Substitutions in an antibody Fv modelled against SpoVG

The target is the putative septation protein SpoVG: MKITDVRVRKLTEEGKMKCIVSITFDNLFVVHDIKVIEGHNGLFIAMPSRKVGEGNFRDIAHPINAEMRQVLEDAVLQAYHEALVQWEVAAE

The starting Fv, with its heavy and light chains each numbered sequentially, is: VH: QVQLVQSGAEVKKPGASVKVSCKASGYTFTNYLMHWVRQAPGQGLEWMGYIFARLDIAKYNEKFRGKATMTSDTSASTAYMELSSLRSDDTAVYYCARLNYTSYSLDYWGQGTTVTVSS VL: DIVMTQSPSTLSASVGDRVTITCKASQDFGNSRAWYQQKPGKAPKLLISDISNLQSGVPSRFSGSGSGTEFTLTISSLQPDDFATYFCQQARLLRITFGQGTKLEIK

In silico complex, binder last:
Amino acid sequence: MKITDVRVRKLTEEGKMKCIVSITFDNLFVVHDIKVIEGHNGLFIAMPSRKVGEGNFRDIAHPINAEMRQVLEDAVLQAYHEALVQWEVAAE
Amino acid sequence: QVQLVQSGAEVKKPGASVKVSCKASGYTFTNYLMHWVRQAPGQGLEWMGYIFARLDIAKYNEKFRGKATMTSDTSASTAYMELSSLRSDDTAVYYCARLNYTSYSLDYWGQGTTVTVSS
Amino acid sequence: DIVMTQSPSTLSASVGDRVTITCKASQDFGNSRAWYQQKPGKAPKLLISDISNLQSGVPSRFSGSGSGTEFTLTISSLQPDDFATYFCQQARLLRITFGQGTKLEIK
């Protein structure tokens, strides 16, 4: 299973939520609403989730091991940084 | 292990140019921004700008626009910073440093390249 | 146009002292704030990222805290190896601003 496209859908400068991303796998399957979040220990990704109770959320899609989580995180964060570089150039 | 190795010290006359190299190893060069930082003798750290080799895009601190040119050679995993029209106040140590993309801190630094401009 | 003001510029202290170095930013651009240690003739070394995250190999006597436009580096019990110059940093997106530095000298 191979990441074949990563698209930044929304880019924000302020707040903890920095962008919203869509990932396409094998040119066949897409996961929407992956978020880049500024946390206490730096940036991380949040998988799309649904509310399942008061204050409780369950991921709709998620990596099942640490290796796959790292692959997703690296791809999403790389796409985010590419978008930031392009955004800063356009703002000149 | 991540390592940034810079070219050796340079002594130049006013009006000349100098090109400093920074060879990266131990990571995927195109995945990280490379920043350049200046430190004049007895002074603090001064951010000069960055190069993102994947896109071949450089961004400069306005103070150094027109003075510095940042480029890279992806096949050699090497970043370059060229200073033109050198003046005595360009005398400084020049560092390359890698940006950590989760913390936006400079986690690995080159050893520095001393550029001395004297008549 | 971020201005970073680091205080004090020079600090004289004795081994065993608790010291605090303060950095104030003109604007708050989030958690991308760091502290660096630099010894003469050496490159800076990252000590703390994201305000309070101690880097691997950095002694636990170093700590960071802060919120809003102000953040601090604290050394709880100063050791001989800690005499150096310290720099704070803030990032706005991919742009970096350093404080002017604090030289920590032995009294």

All structures and binding outcomes here come from predictions of the interface, and none has been tested by experiment.

The first design combines heavy Leu33→Trp in CDR-H1 with heavy Lys59→Arg in CDR-H2, and the modelled interface deteriorates sharply. In the starting Fv, which serves as the template, heavy Leu33 rests on target Val85 and heavy Lys59 forms a salt bridge with target Glu92. The variant cannot be placed reliably on the target. Arginine keeps the charge, so the bulky tryptophan is the more natural suspect, but the pair does not separate them.

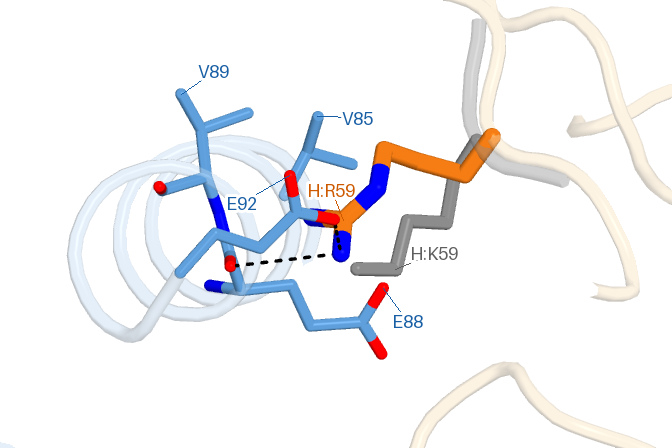
Heavy Lys59→Arg is shown with target Val85, Glu88, Val89 and Glu92, with the old side chain gray, the new one orange and the target's residues blue. In every panel, a dashed line is a polar contact in that particular model; the text counts only contacts that most of the models share.

Heavy Leu55→Tyr in CDR-H2, together with light Leu93→Gln in CDR-L3, is predicted to impair binding severely. Heavy Leu55 lies against target Glu82 and Gln86, and light Leu93 against target Glu13, Trp87 and Glu88. Even polar side chains offer carbon surface to a leucine, and a larger ring or an amide may fit it less well. With no trustworthy pose for the variant, that remains an inference.

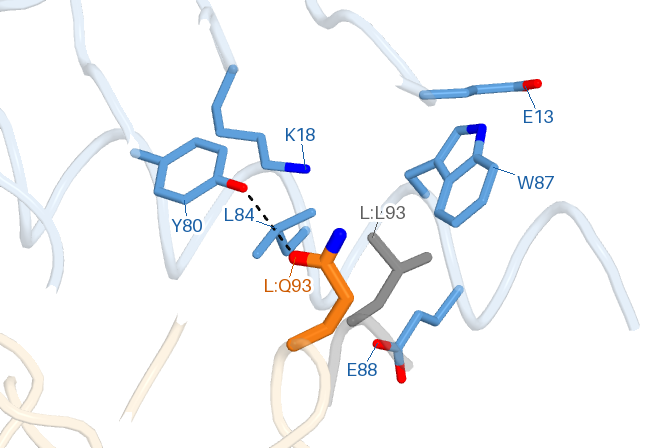
Light Leu93→Gln is shown among target residues including Glu13, Trp87 and Glu88.

With heavy Tyr50→Ala in CDR-H2 and light Asn53→Leu in CDR-L2, predicted binding is greatly reduced. Heavy Tyr50 covers target Val85 and hydrogen-bonds to target Glu88, while light Asn53 hydrogen-bonds to target Asn41 and the backbone of target His40. Neither replacement side chain can make such bonds, which may be why no convincing complex emerges.

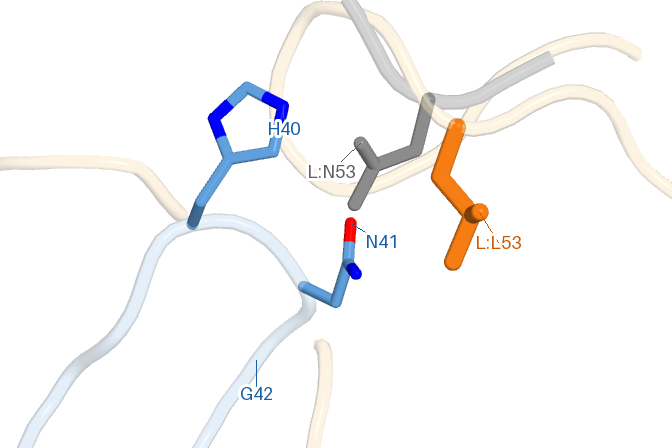
Light Asn53→Leu is shown beside target His40, Asn41 and Gly42.

Pairing heavy Leu55→Met with light Leu94→Trp in CDR-L3 makes the modelled interface deteriorate badly. In the template, light Leu94 nestles against target Leu84, Val85 and Glu88, and its backbone hydrogen-bonds to that glutamate. An indole could crowd this patch of helix. The new contacts are uncertain, however, and methionine might also disturb the packing of heavy position 55 against target Glu82 and Gln86.

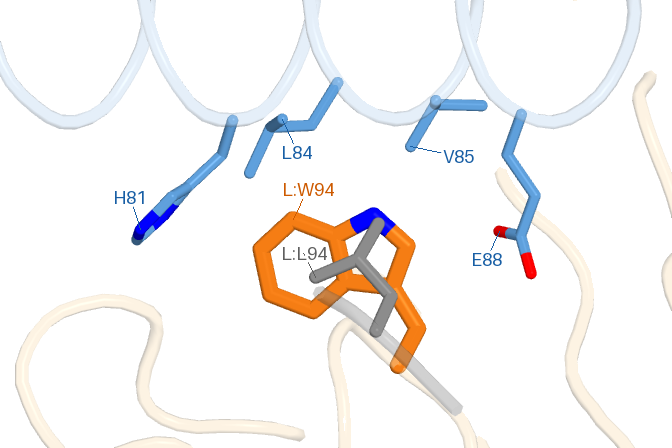
Light Leu94→Trp is shown with target His81, Leu84, Val85 and Glu88.

The neighbouring substitutions heavy Arg54→Asn and heavy Leu55→Arg are predicted to impair binding strongly. Heavy Arg54 makes a salt bridge with target Glu82 and a hydrogen bond with target Gln78, and the shorter, neutral asparagine cannot supply that charge pairing. An arginine one position along, at the cost of the leucine's packing, apparently does not compensate, although there is no dependable structure to show where it points.

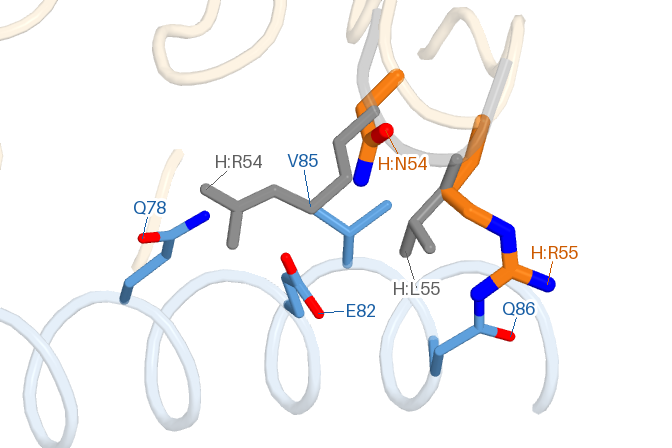
Heavy Arg54→Asn and Leu55→Arg are shown with target Gln78, Glu82, Val85 and Gln86.

The next design carries heavy Tyr50→Ser and, in CDR-L3, light Arg95→His, and predicted binding is much reduced. Light Arg95 only grazes target Glu88, whereas heavy Tyr50 engages both target Val85 and Glu88. Serine keeps a hydroxyl but lacks the ring and its reach. Both designs that remove this tyrosine leave the binding mode unresolved, which suggests that it matters, though neither changes it alone.

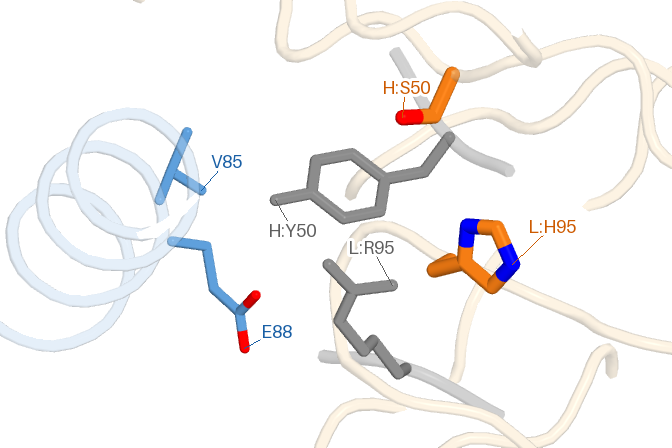
Heavy Tyr50→Ser and light Arg95→His are shown with target Val85 and Glu88.

Light Leu94→Met is made on its own, and the modelled interface deteriorates sharply. Here the loss of a credible pose can be assigned to a single position. Methionine is hydrophobic and close to leucine in size, but unbranched and more flexible, so the surface formed by target Leu84, Val85 and Glu88 seems to favor leucine's particular shape. The starting Fv remains the template.

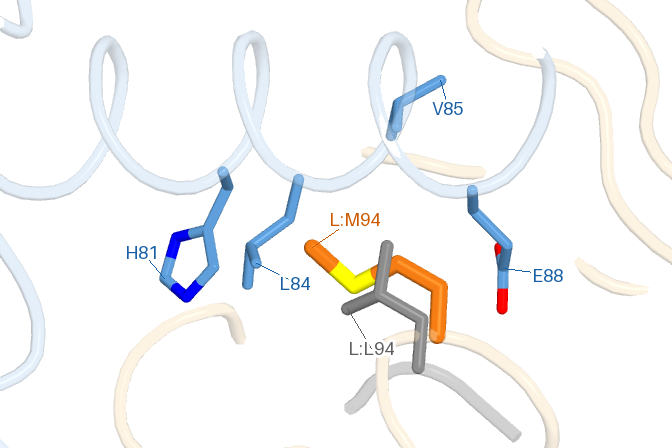
Light Leu94→Met is shown with target His81, Leu84, Val85 and Glu88.

Heavy Tyr101→Leu, in CDR-H3, is predicted to improve binding greatly. The tyrosine hydrogen-bonds to target Asp74 and touches target Leu77 and His81. Leucine keeps only the packing and backbone hydrogen bond with target His81, and heavy Arg54 also loses its hydrogen bond to target Gln78. These losses do not explain the gain, though a smaller side chain may let the loop sit more comfortably against the helix. This design becomes the template.

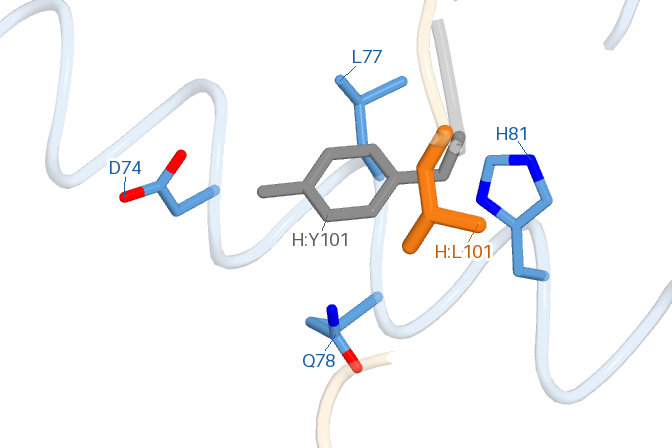
Heavy Tyr101→Leu is shown with target Asp74, Leu77, Gln78 and His81.

When heavy Leu33→Ile and light Leu93→Gly are added, the modelled interface improves. Heavy Ile33 only brushes target Val85, where the leucine sat firmly. Light Leu93 contacts just target Glu88 in this template, and glycine gives up most of that. Meanwhile heavy Lys59 shifts its packing from target Glu92 to Glu88. Glycine may give CDR-L3 useful freedom next to light Leu94, but the credit cannot be divided. Both substitutions are carried forward.

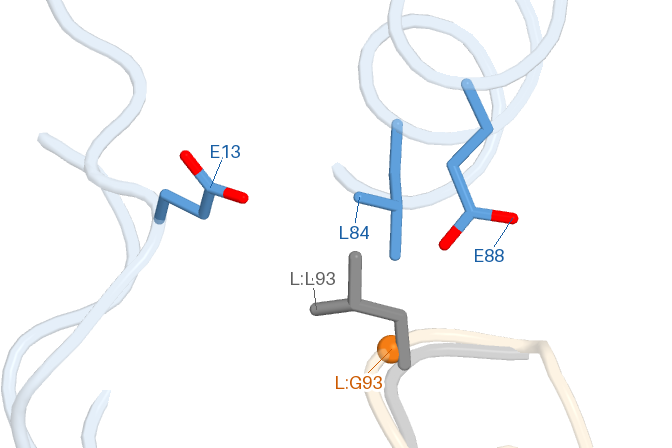
Light Leu93→Gly is shown with target Glu13, Leu84 and Glu88.

Heavy Thr102→Ser and heavy Tyr104→His, both in CDR-H3, leave predicted binding essentially unchanged. Both smaller residues lose their packing against target Leu43. Heavy Ser102 keeps the backbone-to-backbone hydrogen bond with that leucine, which needs no particular side chain. Heavy His104 still hydrogen-bonds to target His81 but no longer lies against it, while heavy Ile33 gains contact there, perhaps offsetting the loss. The template stays as it is.

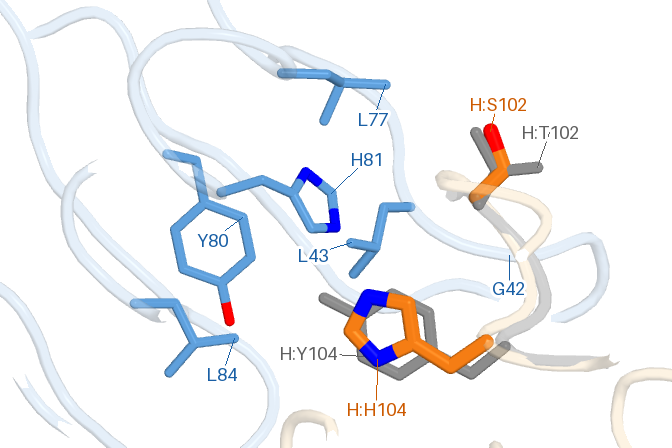
Heavy Thr102→Ser and Tyr104→His are shown among target residues including Leu43, His81 and Leu84.

Predicted binding is reduced by heavy Phe52→Leu in CDR-H2 combined with light Leu94→Tyr. Heavy Phe52 spans target His81, Glu82 and Val85, and leucine no longer reaches the histidine. Light Tyr94 gains packing and hydrogen bonds with target His81 but surrenders the packing and backbone hydrogen bond with target Glu88. Heavy Lys59 also loses its bond to the backbone of target Glu88, and heavy Arg65, in the framework, loses its salt bridge with target Glu92. The new bonds seem a poor trade for the hold on this end of the helix, and neither substitution is kept.

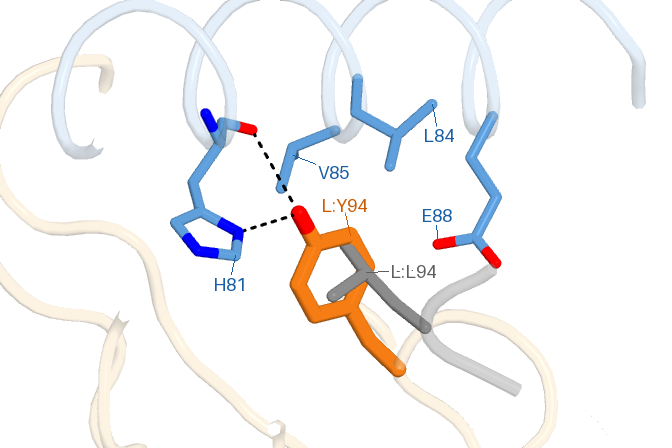
Light Leu94→Tyr is shown with target His81, Leu84, Val85 and Glu88.

Heavy Leu101→Lys alone is predicted to impair binding. Lysine preserves the leucine's packing and backbone hydrogen bond with target His81, and light Asn53 even gains contact with target Asn41, so the contacts do not account for the result. Partly burying a charge could carry a cost in this particular template, which retains its leucine.

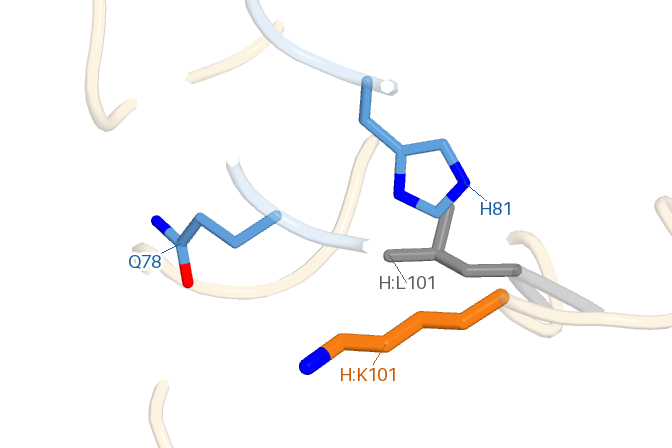
Heavy Leu101→Lys is shown with target Gln78 and His81.

Heavy Tyr104→His returns, now with light Asp50→Ser in CDR-L2, and the modelled interface improves. The histidine again keeps the hydrogen bond to target His81 while shedding the tyrosine's packing against target Leu43 and His81. Light Ser50 touches target Asn41 as the aspartate did, but without the charge. Elsewhere, heavy Ile33 comes against target His81 and light Arg95 against target Glu88, so the smaller side chains may let neighbouring loops settle closer. Both substitutions enter the template.

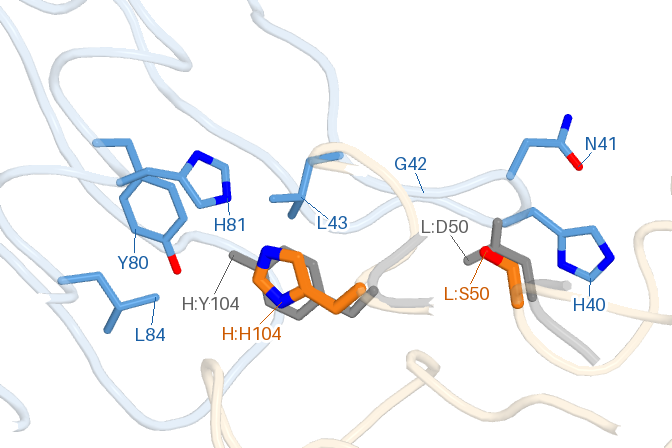
Heavy Tyr104→His and light Asp50→Ser are shown among target residues including Asn41, Leu43 and His81.

With heavy Ile57→Thr in CDR-H2, predicted binding is about the same. Either side chain rests on target Val85 and Val89, and heavy Lys59 picks up a contact with the latter. Threonine shares isoleucine's β-branching, which is probably enough for these valines despite the added hydroxyl. The template keeps isoleucine.

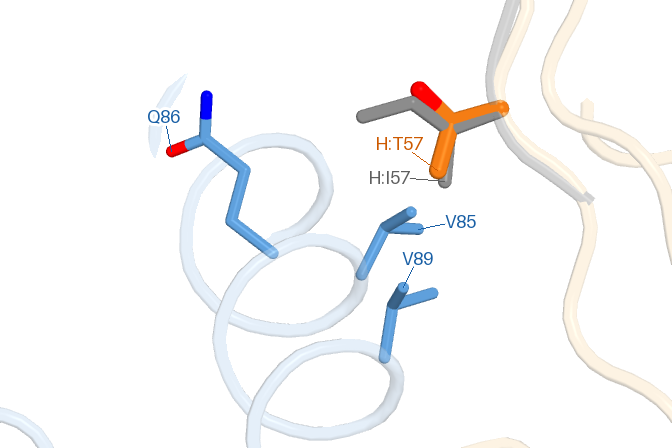
Heavy Ile57→Thr is shown with target Val85, Gln86 and Val89.

Combining heavy Leu101→Lys with the reversion light Ser50→Asp makes no appreciable difference to predicted binding. Lysine again maintains the contacts with target His81, while light Asp50 only skims target His40, Asn41 and Gly42 in place of serine's closer contact with the asparagine. Heavy Asn31 lets go of target Gln78 as heavy Arg54 moves against it, and heavy Lys59 and His104 gain contacts with target Val89 and Leu43, respectively. This design differs from the earlier heavy Lys101 variant only by heavy His104, which indirectly suggests that the histidine helps and that lysine's cost depends on its surroundings. Neither substitution is carried forward.

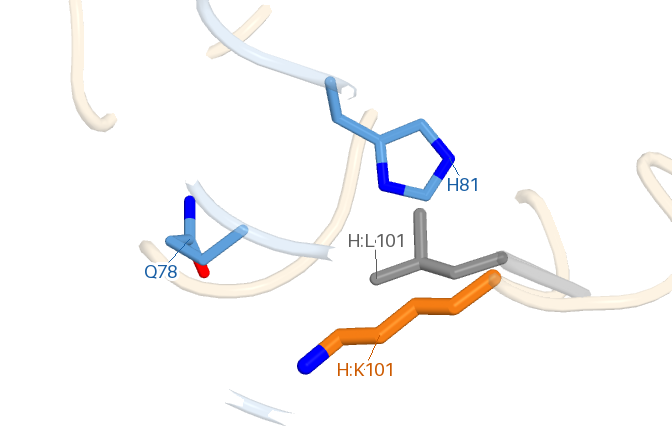
Heavy Leu101→Lys is shown beside target Gln78 and His81.

The best design overall carries heavy Leu33→Ile, Tyr101→Leu and Tyr104→His with light Asp50→Ser and Leu93→Gly. Its complex is modelled with confidence, and its predicted binding is greatly improved over the start. Its sequence is: VH: QVQLVQSGAEVKKPGASVKVSCKASGYTFTNYIMHWVRQAPGQGLEWMGYIFARLDIAKYNEKFRGKATMTSDTSASTAYMELSSLRSDDTAVYYCARLNLTSHSLDYWGQGTTVTVSS VL: DIVMTQSPSTLSASVGDRVTITCKASQDFGNSRAWYQQKPGKAPKLLISSISNLQSGVPSRFSGSGSGTEFTLTISSLQPDDFATYFCQQARGLRITFGQGTKLEIK

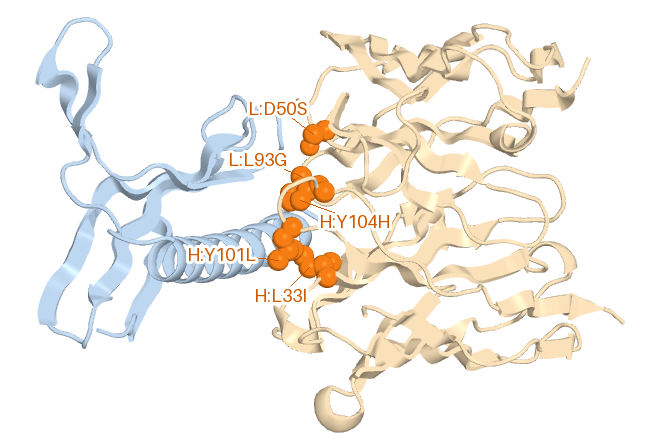
The whole final complex is shown with the target pale blue, the binder pale orange and the side chains that differ from the start as orange spheres.

Against this target, the predictions favor a binder that covers the helical face around target His81, Leu84 and Val85 with well-fitted hydrophobic side chains. Light Leu94 is the clearest case, since even methionine is poorly tolerated. Aromatics at heavy 50 and 52 and leucine at heavy 55 also appear to be preferred, though that evidence comes from paired substitutions, while heavy 57 accepts isoleucine or threonine. Around this core, the modelled interface sets positive charges against the target's glutamates: heavy Arg54 meets Glu82, heavy Lys59 and Arg65 meet Glu92, light Arg92 meets Glu13, and light Arg95 meets Glu13 and Glu88. The target's stretch from Glu38 to Leu43 takes hydrogen bonds from light Asn31, light Asn53 and the backbone of heavy Thr102.

The predictions also favor modest size, with leucine over tyrosine at heavy 101 and, in the combinations tried, histidine at heavy 104, serine at light 50, and glycine at light 93 alongside isoleucine at heavy 33. They argue against replacing light Leu94 and, less directly, against adding bulk at heavy 33, truncating heavy Tyr50 or removing the charge of heavy Arg54. Extra contacts alone are a poor guide here, because a side chain that touches less of the target can still give the better modelled interface.